Editing a nanobody against a Coriobacteriia phosphoesterase, one residue at a time

The target is a phosphoesterase from Coriobacteriia, and the chain used here may be a single domain of it: MLVGLVSDTHGTLPSGVARVFSRCQRILHAGDVGSLEVLRELESIAPADAVAGNMDGALTGVLDELLRVTLAGANVIVAHRLEEALRAHRASPADVLVVGHTHVPMVERREGVLVVNPGSVSRPRSAAGATVGVLEIAARGAIARIVAV

The binder is a nanobody, and its starting sequence is: DVQLVESGGGLVHPGGSLRLSCAASGRTFSIFAEGWFRQAPGKDREFVAAIIVVFEKTYYADSVQGRFTISRDNDKNSVYLQMNSLKPEDTAVYYCAASPKYRSQFEISDFDYWGRGTQVTVSS

Predicted structure:
């Protein structure tokens, strides 16, 4: 199962995202969405779930701050901040944490769980520039990759 | 503060059609997603169809894909379920449900408002 990972769009979704996500069955947005138009664009590609980020004040009535989803048998936590995702993981363990906020892409293991930050598509803070993630969930486990857009 | 009232249920022969309606009243501007669930005797309530109101994006359970169509009339604050090619296994109480939040996974716990249900019976 292929899952598109995106974060920190701040109201803008570059056209390259649709190409990278074209084979994804699901999309997860880790917050700072910026506007409902971003969600509309993601939904045109695949079913999308999103959390509110710290800049999403106008969307807090519409978006939850943390989501738990099961995808191809894997438990995934989505939260904007890593600390919130880790706290939820300690309370009820997951297989993958998807986070944002820093605008810096990251794939690493912490506390026995895969942690993925896809970076920012609109306001990157790394030499990689605008990025997204792709999560592959298989019987043997989950792996993630960062992709420039 | 949202009230949902279903109508249009009844008895139909296999292969027949019915159209369910769900009228919403109260603070309807806060509804972000609407849908239909069903419960057959002795079974758990299950998802049938949903619409994300703002995006007009529709979702269907596999068991009804291609036979059922969900639609919405924004002026009447009403959602409809057109059910074609009905089978005996479609016999259930059908419930309208609404959520004030963005959803793309449609679990019972994701919906805050529920109607009382309308009976659909598919029998020879």
């Amino acid at each position: 199962m292929l899952v598109g990972l995106v974060s920190d769009t701040h109201g803008t979704l570059p056209s390259g995202v649709a190409r990278v996500f074209s084979r994804c069955q699901r999309i997860l947005h880790a917050g700072d969405v910026g506007s409902l138009e971003v969600l509309r664009e993601l939904e045109s590609i695949a079913p999308a779930d999103a959390v509110a980020g710290n800049m999403d004040g106008a969307l807090t009535g519409v978006l939850d701050e943390l989501l738990r989803v099961t995808l191809a048998g894997a438990n995934v936590i989505v939260a904007h901040r890593l600390e919130e995702a880790l706290r939820a993981h300690r309370a009820s363990p997951a297989d993958v944490l998807v986070v944002g906020h820093t605008h810096v892409p990251m794939v690493e293991r912490r506390e026995g769980v895969l942690v993925v930050n896809p970076g920012s598509v609109s306001r990157p803070r790394s030499a990689a520039g605008a990025t997204v993630g792709v999560l592959e969930i298989a019987a043997r486990g989950a792996i993630a990759r960062i992709v420039a857009v | 503060d949202v009230q949902l009232v279903e109508s249009g249920g009844g008895l139909v022969h296999p292969g027949g059609s019915l159209r369910l309606s769900c009228a919403a009243s109260g603070r309807t501007f806060s509804i972000f997603a609407e849908g239909w669930f069903r419960q057959a005797p002795g079974k758990d309530r299950e998802f049938v169809a949903a619409i994300i109101v703002v995006f007009e994006k529709t979702y269907y359970a596999d068991s009804v894909q291609g036979r059922f169509t969900i639609s919405r009339d924004n002026d009447k604050n009403s959602v409809y379920l057109q059910m074609n090619s009905l089978k005996p296994e479609d016999t259930a109480v059908y419930y309208c449900a609404a959520s004030p939040k963005y959803r793309s996974q449609f679990e019972i716990s994701d919906f805050d408002y529920w109607g009382r249900g309308t009976q659909v019976t598919v029998s020879s």

Both the structures and the effects on binding described here are computed from models, and no experiment has tested them.

The first trial is S104Y, with binder residues counted straight along the chain. S104 sits in CDR3, the longest of the three binding loops. The starting design has no reliable predicted placement on the target, so nobody can say what this serine touches. If S104Y is introduced, the predicted verdict for binding is impairment, and the starting design remains the parent sequence. The tyrosine version has no trustworthy placement either, so the contacts cannot explain the result. Tyrosine is much bulkier than serine, but whether size is the problem is unknown.

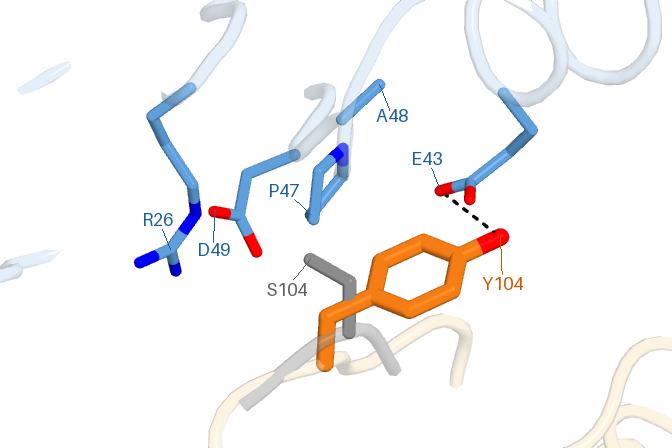
Close-up of S104Y, with the old side chain in gray, the new one in orange and target residues R26, E43, P47, A48 and D49 in blue. These views use one predicted model apiece and draw its polar contacts as dashes; the text follows the consensus of the predictions, so the two can differ.

The second trial moves to CDR2 with Y59G, which removes a large aromatic side chain and leaves only a hydrogen. The contacts of Y59 are again unknown, because the parent sequence still lacks a dependable pose. From what the model says, Y59G likely has no effect on binding, and it is not carried forward. The glycine version is placed no more reliably. With neither pose to lean on, this says little about what a tyrosine here could do in a well-docked complex.

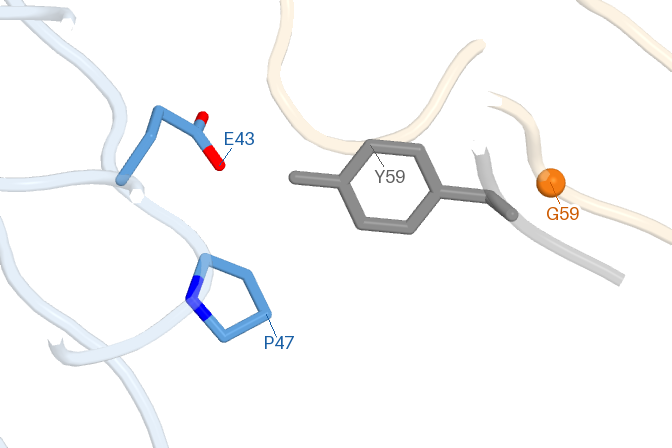
Close-up of Y59G, with target residues E43 and P47.

Next comes Q105R, back in CDR3. It exchanges a neutral polar side chain for a longer, positively charged one, and what Q105 touches beforehand is not known. The modelled effect of Q105R on target engagement is a large improvement relative to the parent sequence, so the replacement is kept. A confident pose now appears. In it, R105 forms a salt bridge with the target's D49 and rests against D49 and V69. It also lies close to the target's R26, a like charge that should be a mild drawback. The likely reason for the gain is the pairing of opposite charges at D49.

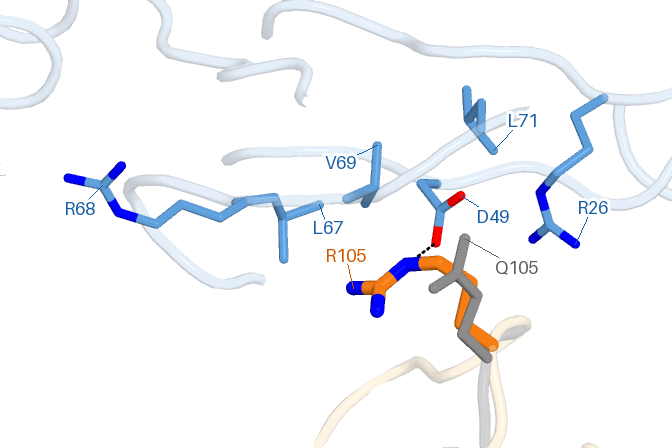
Close-up of Q105R, with target residues R26, D49, L67, R68, V69 and L71.

The next trial is F32M in CDR1. In the parent sequence, which now carries R105, F32 lies against the target's L36 and V62. If F32M is introduced, the predicted verdict for binding is a clear improvement, and M32 joins the parent sequence. The methionine covers the same two residues, as one nonpolar side chain standing in for another. Elsewhere, the binder's S104 gives up hydrogen bonds to R26 and D49, gains one to E43 and settles against A48, while Y102 loses its contact with E43. The methionine may simply fit better, but the contacts at position 32 do not show why.

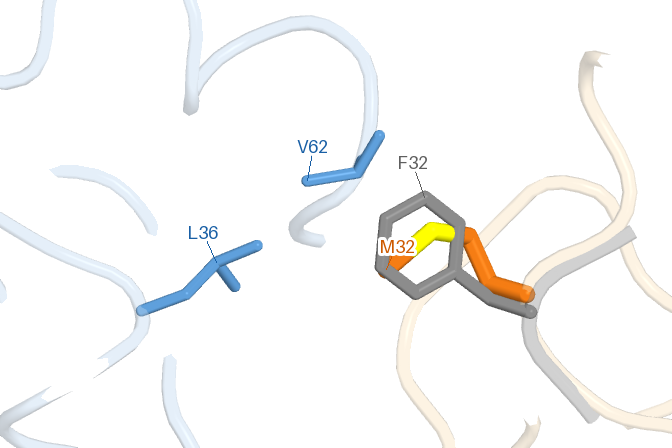
Close-up of F32M, with target residues L36 and V62.

Position 105 comes up again with R105G. In the parent sequence, R105 makes contact with R26, D49 and V69 of the target, and glycine offers no side chain to replace it. From what the model says, R105G likely diminishes binding, and by a wide margin, so R105 stays. Only faint contact with R26 and D49 remains. The binder's I52 also loses its contact with E43, and K57 loses its salt bridge to the same residue. Y102 does regain E43, but that is evidently not enough. The probable cause is the loss of both the charge and the reach of arginine.

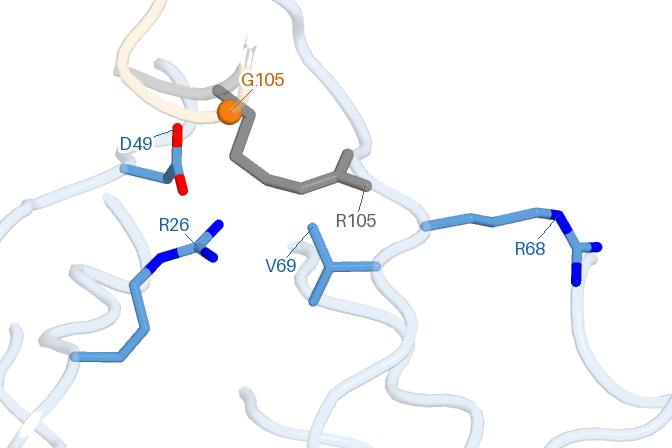
Close-up of R105G, with target residues R26, D49, R68 and V69.

R105Q then puts the original glutamine back, this time in a binder that also carries M32. The arginine being replaced still touches R26, D49 and V69. The modelled effect of R105Q on target engagement is a large reduction relative to the parent sequence, which therefore does not change. Q105 keeps V69 but loses both R26 and D49. S104 picks up a hydrogen bond to D49 while dropping the one to E43, and I52 again comes away from E43. Glutamine is polar but uncharged, so it probably cannot make up for arginine's attraction to D49.

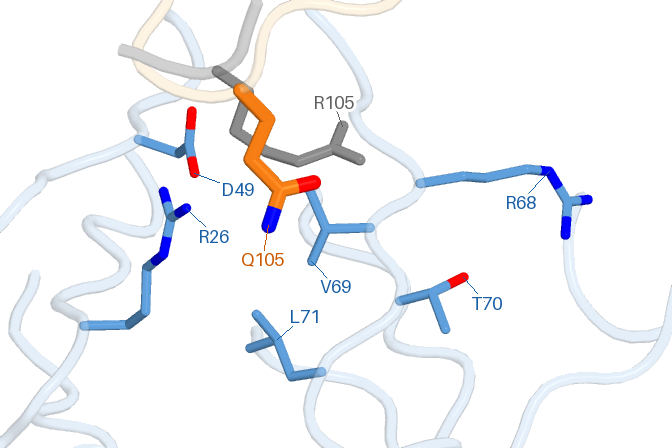
Close-up of R105Q, with target residues R26, D49, R68, V69, T70 and L71.

I52T returns to CDR2, where I52 lies against the target's E43. If I52T is introduced, the predicted verdict for binding is severe impairment, and isoleucine is retained. T52 makes no lasting contact with the target. Around it, Y102 shifts from A48 to E43, and S104 trades its hydrogen bond with E43 for one with D49. Threonine is smaller and more polar than isoleucine, so a loss of nonpolar contact surface is a reasonable explanation.

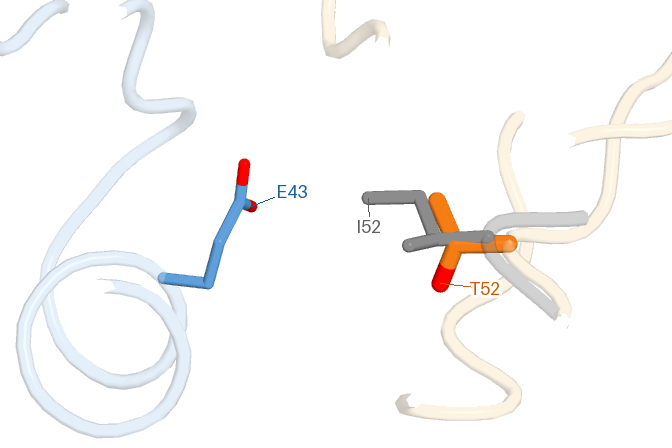
Close-up of I52T, with target residue E43.

A33N is a CDR1 replacement next door to M32. A33 has no lasting contact with the target. From what the model says, A33N likely enhances binding, and N33 enters the parent sequence. The asparagine does not reach the target either, so any benefit must be indirect. In the new model, three CDR3 residues gain contacts: K101 with L63, Y102 with E43 and S104 with P47. S104 loses a hydrogen bond to the backbone of A48, and R105 moves off the like-charged R26. How a change at position 33 would bring this about is not clear from the contacts.

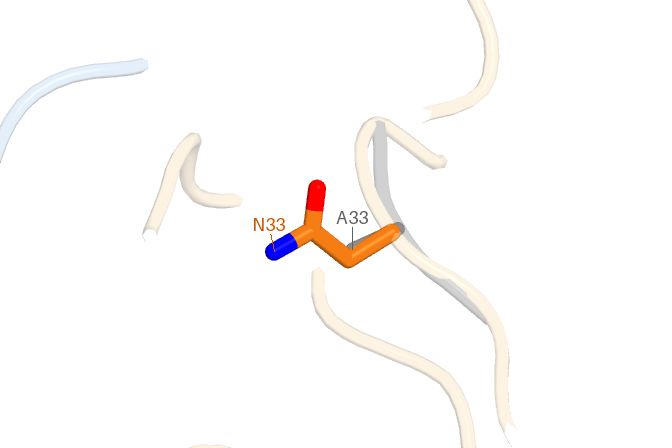
Close-up of A33N; no target residue is close enough to be drawn.

P100G tests the start of the CDR3 stretch that meets the target. P100 only grazes the target's G61 and V62. The modelled effect of P100G on target engagement is comparable to the parent sequence, so the proline stays. The glycine makes the same marginal contact with the same two residues. Since neither side chain does much here, a neutral result is no surprise.

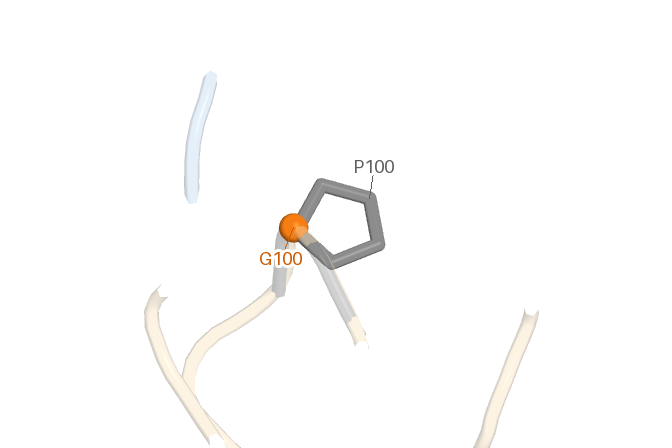
Close-up of P100G; no target residue is close enough to be drawn.

R103S removes a positive charge from the middle of CDR3, where R103 forms a salt bridge with the target's D64. If R103S is introduced, the predicted verdict for binding is impairment, and the arginine is kept. S103 makes a hydrogen bond to D49 instead. K101 takes over the salt bridge with D64, but gives up its contacts with L63 to do so, and S104 trades its hydrogen bond with E43 for others. The short, uncharged serine probably cannot serve D64, and the lysine's substitution appears to be only a partial remedy.

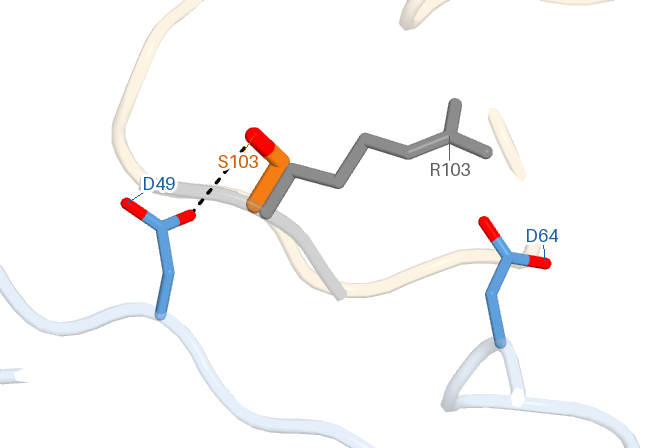
Close-up of R103S, with target residues D49 and D64.

P100F revisits position 100 with a large aromatic side chain in place of the proline, which still only skims G61 and V62. From what the model says, P100F likely has no effect on binding, and it is not adopted. Despite its size, F100 finds no more of the target than proline did. The likely inference is that the side chain here sits at the margin of the interface.

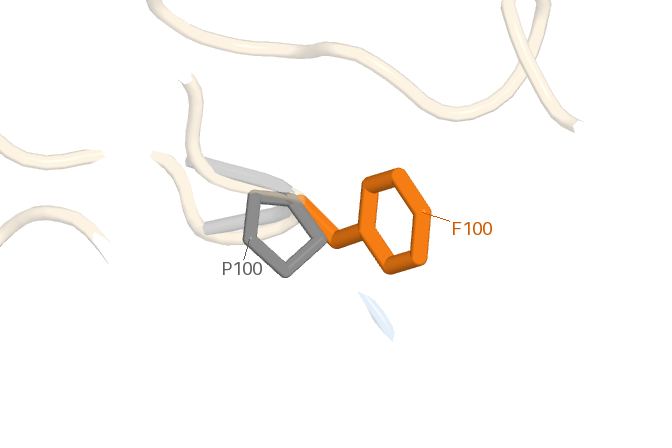
Close-up of P100F; no target residue is close enough to be drawn.

D112A lies near the far end of CDR3, where D112 has no lasting contact with the target. The modelled effect of D112A on target engagement is a reduction relative to the parent sequence, so the aspartate remains. A112 does not touch the target either, yet the loop's contacts change: K101 leaves L63 for a salt bridge with D64, and R105 exchanges its contact with D49 for a hydrogen bond to the backbone of R68. The aspartate may help to hold the loop in shape, though the contacts alone do not prove it.

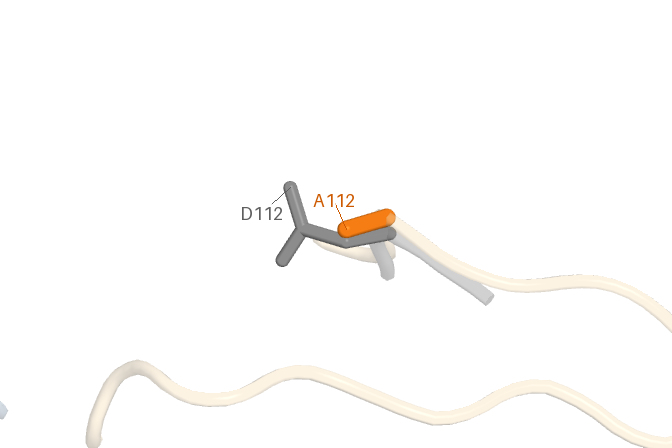
Close-up of D112A; no target residue is close enough to be drawn.

R105Y brings an aromatic side chain to position 105. In the current parent sequence, R105 contacts D49 and V69. If R105Y is introduced, the predicted verdict for binding is severe impairment, and R105 is retained. Y105 lies against R26 and forms a hydrogen bond to the backbone of T70, but it loses both D49 and V69. K101 also swaps L63 for D64, and S104 loses its hydrogen bond to E43. Tyrosine is large but carries no positive charge, so bulk alone probably cannot satisfy D49.

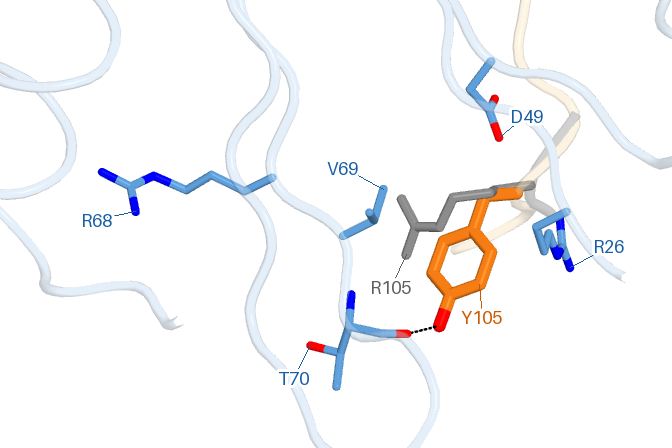
Close-up of R105Y, with target residues R26, D49, R68, V69 and T70.

V54P is a CDR2 replacement at a residue whose backbone forms a hydrogen bond to the target's R40. From what the model says, V54P likely has no effect on binding, and valine stays. P54 has no lasting contact with the target, so the hydrogen bond is gone without a visible penalty. It probably contributes little to the predicted binding.

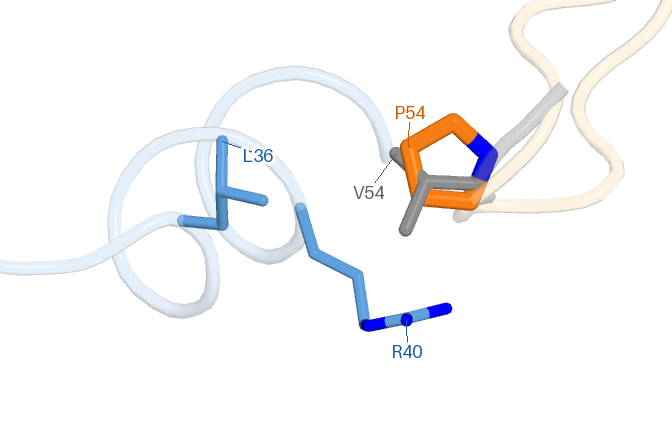
Close-up of V54P, with target residues L36 and R40.

E107G removes a negative charge from CDR3, at a residue with no lasting contact with the target. The modelled effect of E107G on target engagement is comparable to the parent sequence, and the glutamate is left in place. G107 does not touch the target either. A side chain that plays no part in the interface can plausibly be lost without consequence.

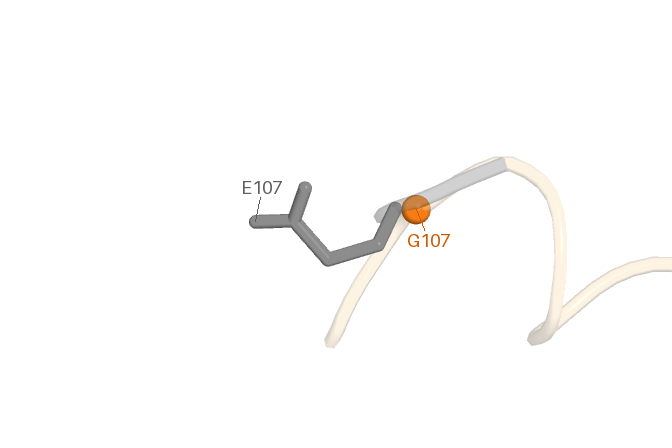
Close-up of E107G; no target residue is close enough to be drawn.

F55Q replaces an aromatic residue in CDR2. F55 lies across L36, L39, R40 and E43 of the target, a broad patch for one side chain. If F55Q is introduced, the predicted verdict for binding is severe impairment, and phenylalanine is kept. Q55 holds on to R40 and forms a hydrogen bond to the backbone of L36, but its contacts with L39 and E43 disappear. K57 loses its salt bridge with E43, and Y102 lets go of A48. A polar side chain is probably a poor match for the leucines that phenylalanine covers.

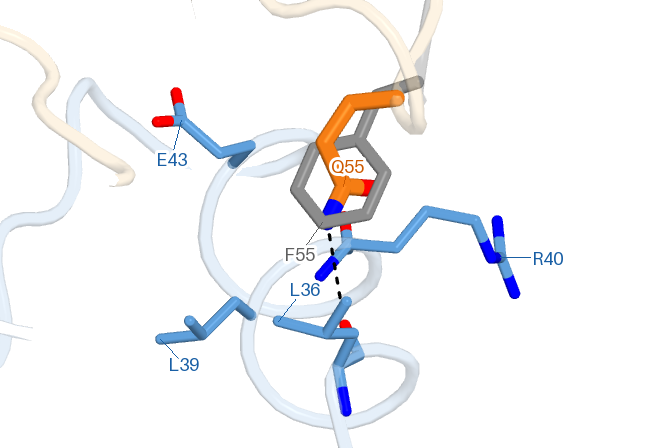
Close-up of F55Q, with target residues L36, L39, R40 and E43.

The best design overall is therefore the starting nanobody with Q105R, F32M and A33N, and its predicted binding is far better than that of the start: DVQLVESGGGLVHPGGSLRLSCAASGRTFSIMNEGWFRQAPGKDREFVAAIIVVFEKTYYADSVQGRFTISRDNDKNSVYLQMNSLKPEDTAVYYCAASPKYRSRFEISDFDYWGRGTQVTVSS

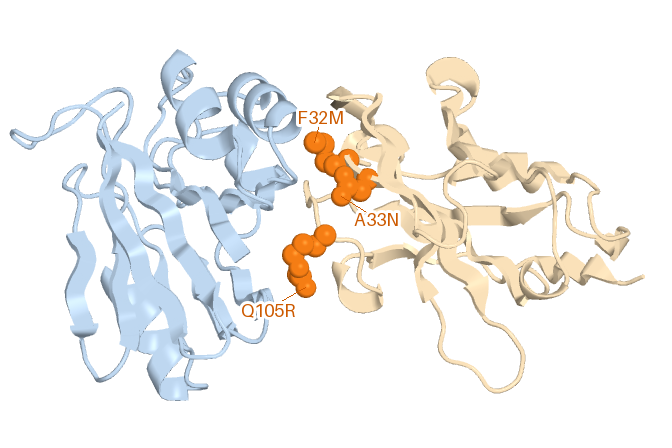
The whole final complex, with the target in pale blue, the binder in pale orange and the side chains that differ from the start as orange spheres.

What this target seems to want is a binder that answers its acidic residues with positive charge and covers its nonpolar patches with nonpolar side chains. The clearest case is position 105, beside D49 and V69. The predictions favor arginine there, and glutamine, glycine and tyrosine all fare far worse. Position 103 also favors arginine, which pairs with D64, over serine.

In CDR2, the predictions favor a large aromatic residue at 55, over L36 and L39, and isoleucine at 52, against E43. The more polar replacements tried at these two positions are predicted to be very costly. At 32, beside V62, both side chains tried are nonpolar, and methionine comes out ahead of phenylalanine.

E43 is a meeting point. In the final model it has a salt bridge with K57 and hydrogen bonds with Y59, Y102 and S104. These partners look worth keeping, but the evidence is thinner: K57, Y102 and K101 were never replaced, and Y59 and S104 were changed only before a confident pose existed.

Some positions matter without touching the target. Asparagine at 33 and aspartate at 112 are both favored over alanine, for reasons the contacts leave open. Others look tolerant: 100 accepts proline, glycine or phenylalanine, 54 accepts valine or proline, and 107 accepts glutamate or glycine. The predictions therefore advise against giving up the arginines at 105 and 103 or putting polar side chains at 55 and 52, and they suggest that the tolerant positions are the safer places to experiment.